Recognition of a Clostridium Rho termination factor N-terminal domain by an antibody Fv

A protein loop offers backbone amides and carbonyls that must give up water to bind a partner, while the helices beside it mix hydrocarbon with charge. An antibody Fv meets both kinds of surface at this site on a Rho termination factor N-terminal domain-containing protein from Clostridium. All structures and outcomes here are computed, and none has been tested by experiment.

Target sequence: MSFKLQKLNVVKMVETEDQKKKLISDGYELIEDEKSDGTENPPDGEGATNYSEMTVQDLQSICKENGLTGYSNLSKDDLVKFIQDNLKK

Starting Fv: VH: EVQLVQSGAEVKKPGESLRISCKGSGYTFTDYHIEWVRQMPGKGLEWMGDINPKNSDTNYSPSFQGHVTISADKSISTAYLQWSSLKASDTAMYYCARRSLSNGLPFDYWGQGTLVTVSS VL: DIVMTQTPLSLPVTPGEPASISCKSSQSLYNSYYKKDLLTWYLQKPGQSPQLLIYWASNRASGVPDRFSGSGSGTDFTLKISRVEAEDVGVYYCQNMFLYPLTFGQGTKLEIK

Co-folded model of the target and the binder:
């Protein structure tokens, strides 16, 4: 289980309650998300790009080709959301 | 304690090659891009390009693509900006700066600058 | 390329008076994942390297006095200085941090009259 915390520009991922408490005491805010399980994928044959089936390397290449910044340290699941949020053209 | 220390001023002639350096200390070098910025005499700031020292991935401004080469040696925490053939229009102050690999973050620390003068 | 346009280019002020600098981008700087406008302000004091003032349009960097504030969203951004001091003299730049190339505005030279 992991916790995602942010202070100013710094985002940290920690895996224990003690680590989370230490970061909160240092002024980090817990970035809560309700997402623990994935949603269903679109049906086959719709022609939609399925980013979740790509590798991290492929997803990073998409970000680079589109000139985006701020993706280098994202996990795969976060990277998929990052692309979906910023490449809605 | 974070520092970016650049190599010293250079006086060159057109057609000569040059490599200037930017050494980072006081932080984990491979956690940050190194950015290069040109400032021509009396002019504003121009972003030239950057490098991710972890994997050597580079990005160039179209204005500088093919004119300069950006590289890094992460074993000595140093990034480089290099010309194979200088032009008089390359006379400028050159800054390095760092930018975190995450969160769309700004250039938070800058080097002191390297003045490059190219004249006949 | 995102074009960053600053106004005014020259800004003479009387000490103690407010100052305001506009920065407009040719397209939105909003990152939908971070829900932030990726716009940064720098000050370059005479003879010095640039220094970070404001990031994400409105966040003051560590050590920046609270008389500096940033505002705006999308394509329109403003830097304000509530009471100009002599040490605020220099050139102010905005920068696009959303898409490569990471373009700067032309700069606004703040001077004491």
């Amino acid at each position: 289980m992991s916790f995602k915390l942010q202070k100013l520009n710094v985002v940290k991922m920690v895996e224990t309650e003690d680590q989370k408490k230490k970061l909160i005491s240092d002024g980090y805010e817990l970035i809560e998300d309700e997402k623990s399980d994935g949603t269903e994928n679109p049906p086959d044959g719709e022609g939609a790009t399925n980013y979740s089936e790509m590798t991290v390397q492929d997803l990073q290449s998409i970000c680079k080709e589109n000139g985006l910044t701020g993706y280098s340290n994202l996990s795969k699941d976060d990277l998929v959301k990052f692309i979906q949020d910023n490449l809605k053209k | 304690e974070v520092q970016l220390v650049q190599s010293g001023a250079e006086v060159k002639k057109p057609g000569e090659s040059l490599r200037i350096s930017c050494k980072g200390s006081g932080y984990t070098f491979t956690d940050y891009h190194i950015e290069w910025v040109r400032q021509m005499p009396g002019k504003g700031l121009e972003w030239m390009g950057d490098i991710n020292p972890k994997n050597s991935d580079t990005n160039y401004s179209p204005s500088f693509q093919g004119h300069v080469t950006i590289s890094a040696d992460k074993s000595i925490s140093t990034a480089y900006l290099q010309w194979s053939s200088l032009k008089a229009s390359d006379t400028a102050m050159y800054y390095c700066a760092r930018r975190s690999l995450s969160n769309g973050l700004p250039f938070d620390y800058w080097g002191q600058g390297t003045l490059v003068t190219v004249s006949s | 390329d995102i074009v960053m346009t600053q106004t005014p280019l020259s800004l003479p002020v009387t000490p103690g008076e407010p100052a305001s600098i506009s920065c407009k981008s040719s397209q939105s700087l909003y990152n939908s994942y971070y829900k932030k406008d990726l716009l940064t302000w720098y000050l370059q004091k005479p003879g010095q390297s640039p220094q970070l003032l404001i990031y994400w349009a409105s966040n003051r960097a560590s050590g920046v006095p609270d008389r500096f504030s940033g505002s705006g969203s999308g394509t329109d951004f403003t830097l304000k200085i509530s009471r100009v001091e002599a040490e605020d003299v220099g050139v102010y730049y905005c920068q696009n941090m959303f898409l490569y190339p990471l373009t700067f505005g032309q700069g606004t030279k703040l001077e004491i009259k």

Binder residues carry H: or L: for the heavy or light chain, numbered sequentially along each, and target residues have no prefix. At the start, CDR-L3 lies along G67 to T69, CDR-L1 covers F82 and its neighbours, CDR-H3 meets S72 and N73, and CDR-H2 holds K64. Each candidate is compared with the parent sequence, the best design up to that point.

The first candidate carries L:Y34→M and L:L38→E and is predicted to bind less well than the parent sequence. L:Y34 hydrogen-bonds to the G70 backbone and rests against G70 and F82, whereas L:L38 only grazes T69. Methionine lacks both ring and hydroxyl, a plausible cost, but the candidate has no reliable modelled placement from which to read new contacts.

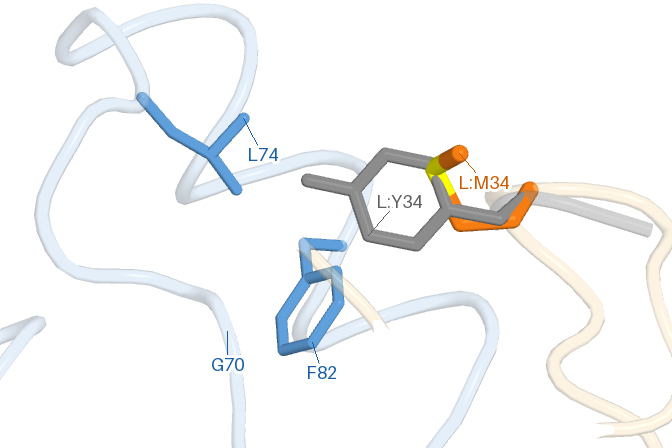
L:Y34→M beside G70, L74 and F82, with the old side chain gray, the new one orange and target residues blue. The close-ups each come from a single predicted structure, whose polar contacts are dashed; a bond that most other predictions lack is treated as absent in the text.

If we introduce L:Y33→K and L:Y55→L, we see much looser predicted binding. L:Y33 lies against L74, K81 and F82, while the framework residue L:Y55 has no steady contact. The new complex is uncertain, but lysine probably suits a largely apolar patch poorly, especially beside the positive K81.

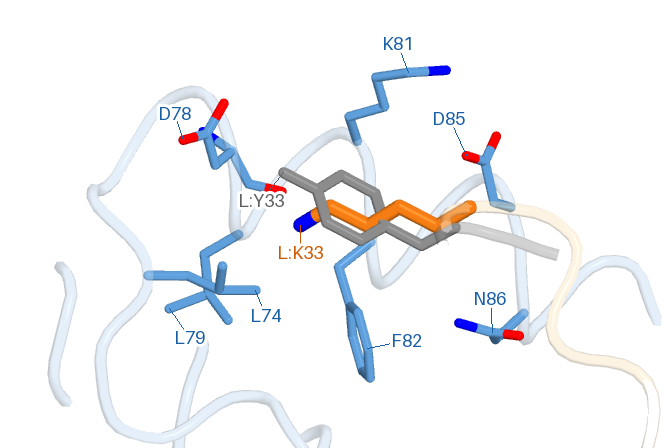
L:Y33→K, overlaid on the earlier pose, near L74, K81 and F82.

The pair H:N103→A and L:Y33→G is expected to be far weaker than the parent sequence. H:N103 merely brushes G70, whereas glycine at L:33 removes the whole ring that covers L74, K81 and F82. That loss is the likelier cause, although no dependable pose emerges.

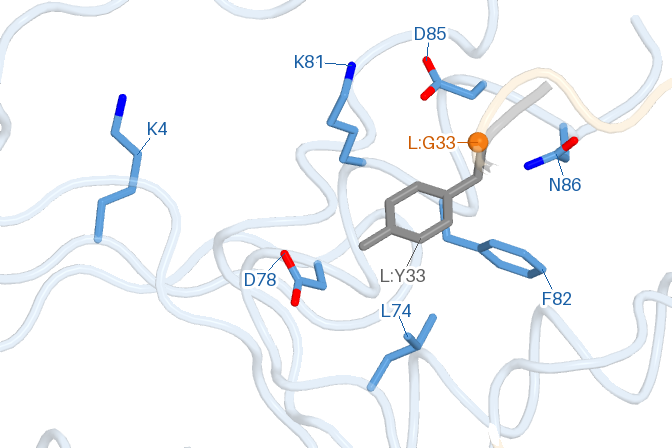
L:Y33→G near L74, K81 and F82.

With H:N103→S and L:Y100→P, the binder falls far below the parent sequence in predicted binding. L:Y100 contacts G67 and T69 and makes a backbone-to-backbone hydrogen bond with G67. Proline has no amide hydrogen and restricts the chain, so it may disrupt this pairing. The new geometry is unresolved.

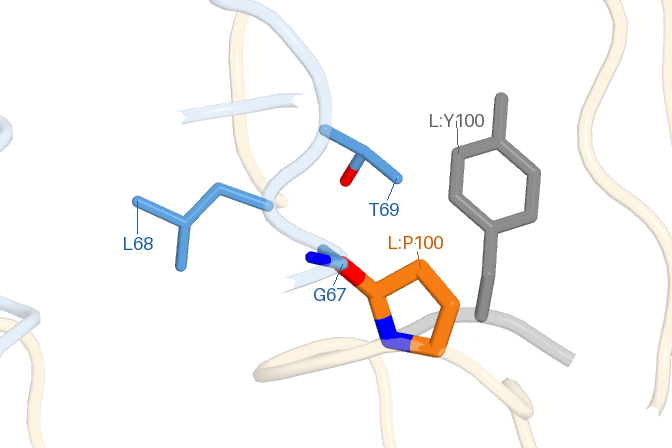
L:Y100→P beside G67, L68 and T69.

Introducing L:L99→F and L:Y100→F loosens predicted binding. In the parent sequence these residues together cover G67 to T69. A bulkier L:99 may crowd the loop, or the hydroxyl of L:Y100 may matter, and without a trustworthy pose the two cannot be separated.

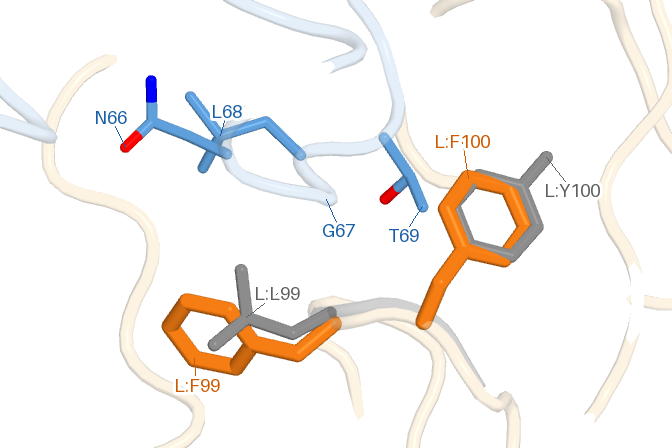
L:L99→F and L:Y100→F, overlaid on the earlier pose, along N66 to T69.

For L:S32→L with L:Y33→L, the forecast is much weaker binding. L:S32 touches D85 and hydrogen-bonds to its backbone, which a leucine side chain cannot do. Leucine at L:33 stays apolar but gives up the flat face against F82. Either could contribute, and the model settles on no clear arrangement.

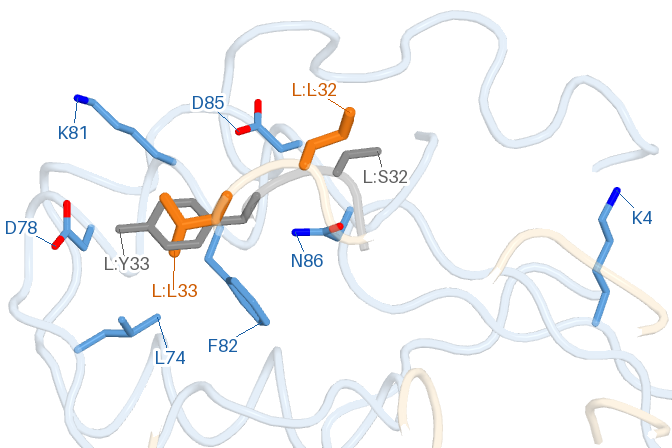
L:S32→L and L:Y33→L near K81, F82, D85 and N86.

A candidate carrying L:S32→K and L:Y33→F far outperforms the parent sequence in predicted binding. L:K32 still touches D85 and keeps its own backbone bond to N86, but exchanges the hydrogen bond to the D85 backbone for one to the K88 backbone. L:F33 retains L74, K81 and F82 and adds D78, while L:L99 loses contact with G67. Longer reach beside a preserved aromatic ring may explain the gain. Both replacements enter the parent sequence.

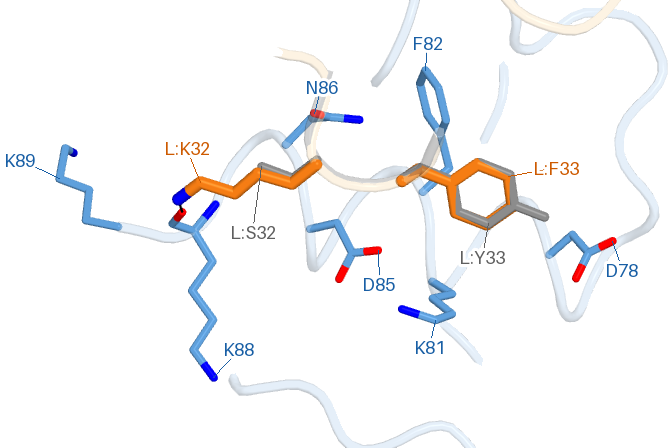
L:S32→K and L:Y33→F near D78, F82, D85 and K88.

If we make L:Y30→F and L:L99→A, modelled binding becomes looser. L:30 only skims N86 with either ring. Alanine at L:99 loses the leucine's packing against L68 and just brushes G67 and T69, suggesting that a methyl group is too short here.

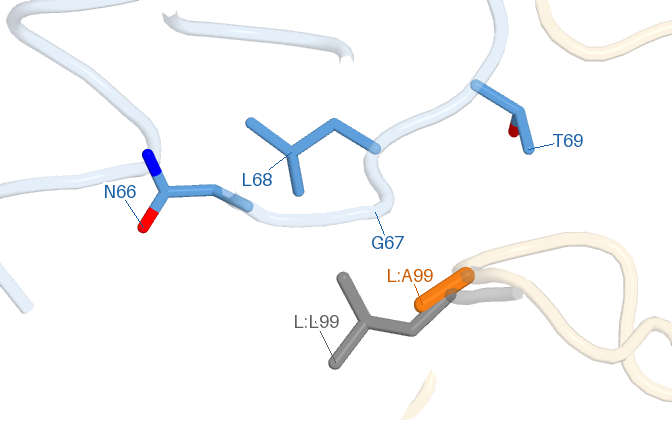
L:L99→A beside G67, L68 and T69.

The combination L:F98→V and L:L99→T is probably weaker than the parent sequence, by prediction. L:V98 keeps its backbone hydrogen bond to T69 and L:T99 contacts G67, but both positions let go of L68. H:L101 also loses its packing on N73. The short, branched side chains seem unable to cover the target leucine.

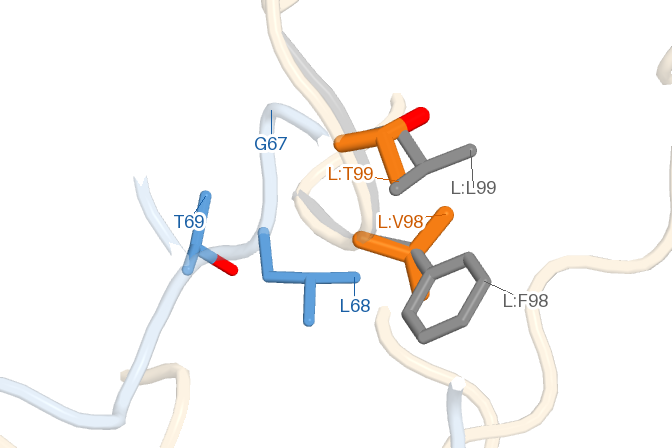
L:F98→V and L:L99→T along G67, L68 and T69.

Carrying H:H33→F and H:N103→G, the binder surpasses the parent sequence in predicted affinity. Before and after, H:33 barely reaches S72 and H:103 barely reaches G70, so the contacts do not explain the result. Glycine might ease a turn in CDR-H3, but that is conjecture. Both replacements are carried forward.

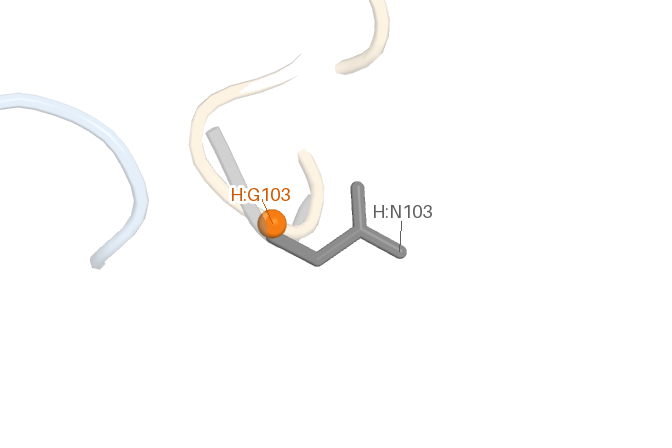
H:N103→G, with no target residue close enough to be drawn.

Making H:K54→R and L:Y34→R gives much looser computed binding. H:54 stays at the fringe of N73. L:R34 preserves the hydrogen bond to the G70 backbone but loses the packing against G70 and F82, and H:L101 no longer packs against S72. The hydrogen bond alone apparently cannot stand in for tyrosine.

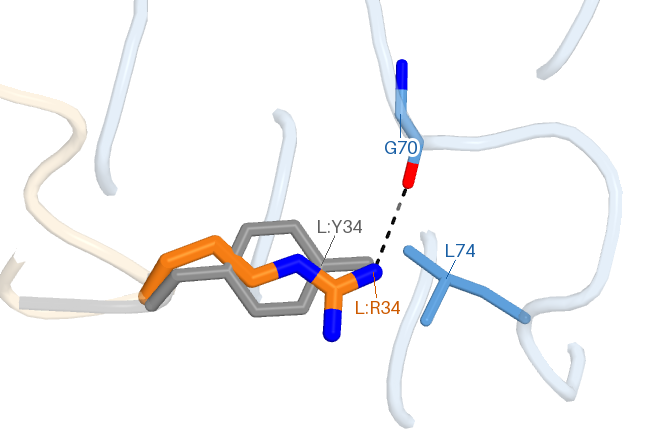
L:Y34→R near G70 and L74.

The pair L:Y34→N and L:L99→S is expected to bind far more weakly than the parent sequence. Small polar groups replace the side chains covering F82 and L68. No credible pose results, but the loss of apolar surface is a reasonable explanation.

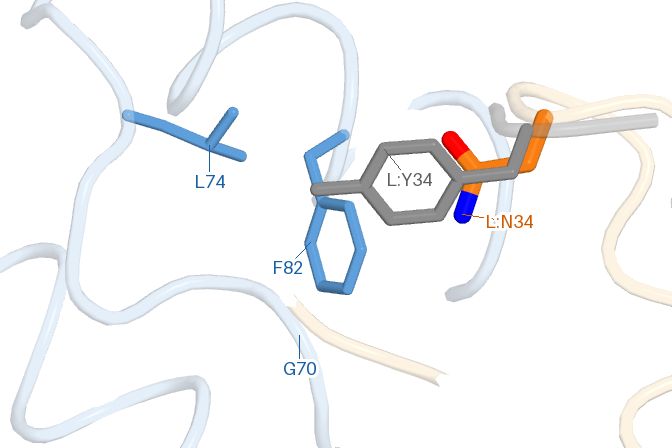
L:Y34→N, overlaid on the earlier pose, near G70, L74 and F82.

With H:T58→D and L:L38→D, the binder greatly underperforms the parent sequence in predicted binding. The backbone at H:58 bonds to Q57 instead of K64, and L:38, formerly grazing T69, now hydrogen-bonds to N73. The Fv sits differently on the target, so these bonds belong to another arrangement, perhaps because the original accommodates the added carboxylates poorly.

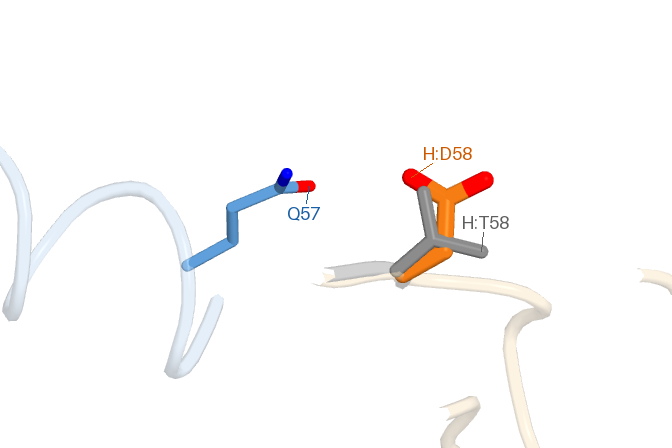
H:T58→D near Q57.

If we introduce L:F98→L and L:L102→I, predicted binding holds about steady. L:L98 no longer packs against L68, but its backbone bonds to both the backbone and side chain of T69. L:102 loses only a marginal touch on T69. The ring at L:98 thus seems dispensable, at least with L:L99 in place. The parent sequence stays unchanged.

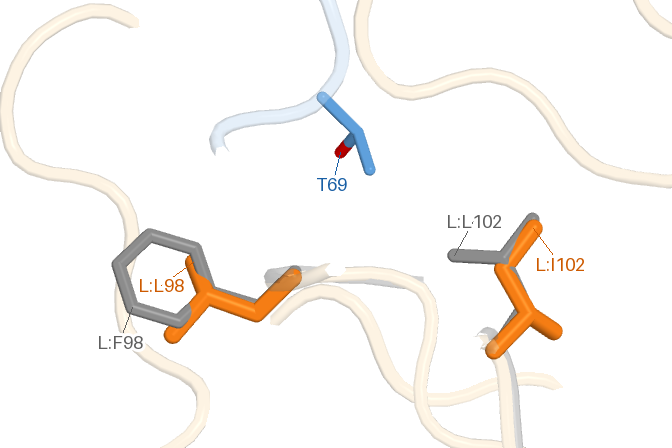
L:F98→L and L:L102→I near T69.

Combining L:F33→Y and L:M97→L is computed to be about indistinguishable from the parent sequence, which is retained. L:Y33 covers L74, K81 and F82 but not D78, and L:L97 keeps the backbone bond to T69. H:N59 loses its hydrogen bond to K64. Either ring appears to serve at L:33, hinting that L:K32 contributed to the earlier gain, though no candidate isolates it.

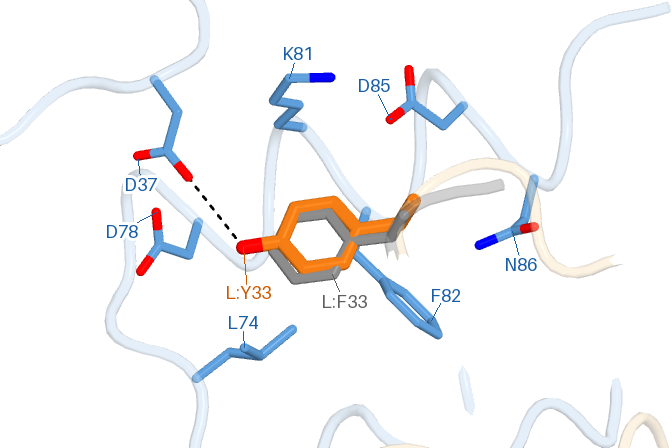
L:F33→Y near L74, D78, K81 and F82.

A binder carrying H:G104→W and L:N31→T falls far short of the parent sequence in modelled binding. Where glycine only brushed G70, H:W104 hydrogen-bonds to T69 and packs against T69, G70 and F82. However, L:31 and L:K32 both lose their bonds to N86, and L:Y34 loses its hold on G70. The indole may be displacing CDR-L1, or the shorter reach of threonine may loosen it.

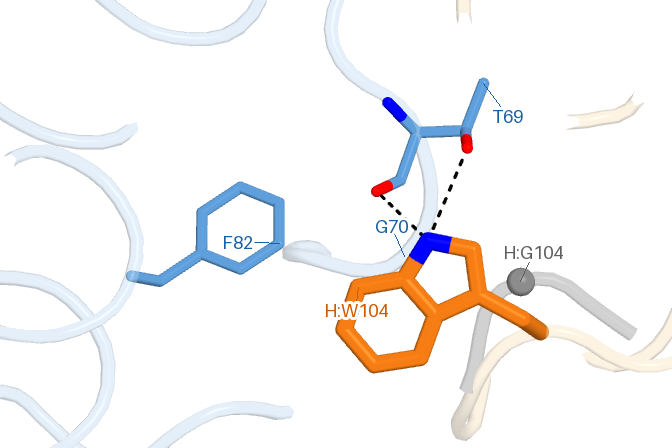
H:G104→W against T69, G70 and F82.

Introducing H:S102→D and H:G104→S tightens predicted binding. H:D102 keeps the serine's hydrogen bond to N73 and adds packing against it, while H:S104 gains a hydrogen bond to the T69 backbone. H:N59 loses its bond to K64. Compact polar groups seem to suit this edge of the loop without disturbing CDR-L1, and both replacements are kept.

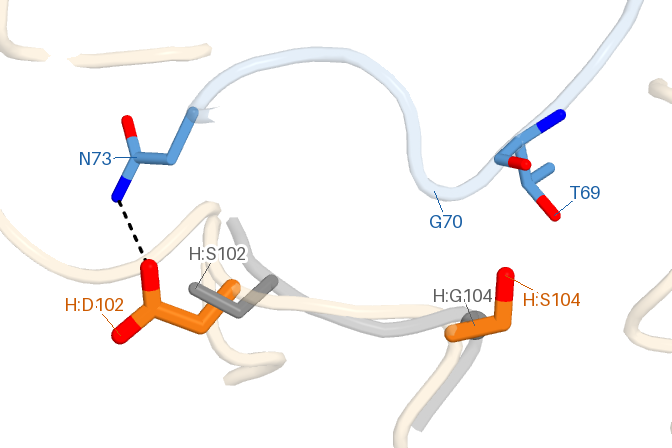
H:S102→D and H:G104→S near T69, G70 and N73.

This last candidate is the best overall, with a confidently modelled interface and far stronger predicted binding than the start. It carries H:H33→F, H:S102→D, H:N103→G, H:G104→S, L:S32→K and L:Y33→F.

Final Fv: VH: EVQLVQSGAEVKKPGESLRISCKGSGYTFTDYFIEWVRQMPGKGLEWMGDINPKNSDTNYSPSFQGHVTISADKSISTAYLQWSSLKASDTAMYYCARRSLDGSLPFDYWGQGTLVTVSS VL: DIVMTQTPLSLPVTPGEPASISCKSSQSLYNKFYKKDLLTWYLQKPGQSPQLLIYWASNRASGVPDRFSGSGSGTDFTLKISRVEAEDVGVYYCQNMFLYPLTFGQGTKLEIK

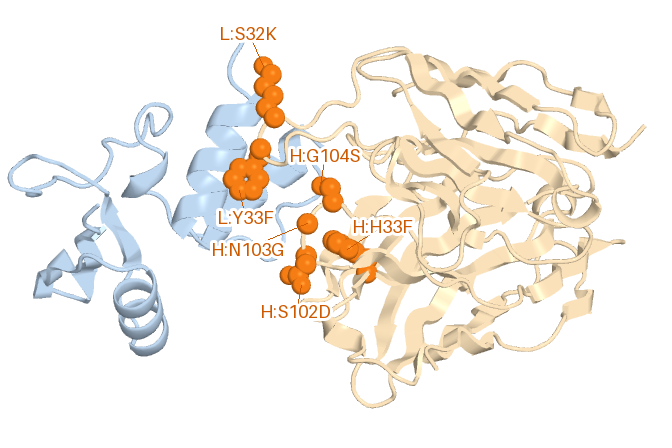
The final complex, with the target pale blue, the binder pale orange and the side chains that differ from the start as orange spheres.

The predictions favor an aromatic ring at L:33 against L74, K81 and F82, with tyrosine at L:34 spanning G70 and F82. Beside them, they favor asparagine at L:31 for N86 and lysine at L:32 against D85. CDR-L3 pairs with G67 and T69 through its backbone, keeping leucine at L:99 over L68 and tyrosine at L:100, while L:97 and L:98 tolerate leucine. On the heavy chain, the preferred design retains the H:D57 salt bridge to K64 and H:L101 against S72, with aspartate at H:102 for N73, glycine at H:103 and serine at H:104 for the T69 backbone.

Because replacements come in pairs, individual assignments remain inferences. With that caution, the predictions argue against removing the rings at L:33 and L:34, shrinking or enlarging L:99, placing proline at L:100, adding acids at L:38 or H:58, and putting bulk at H:104 at the expense of the CDR-L1 contacts.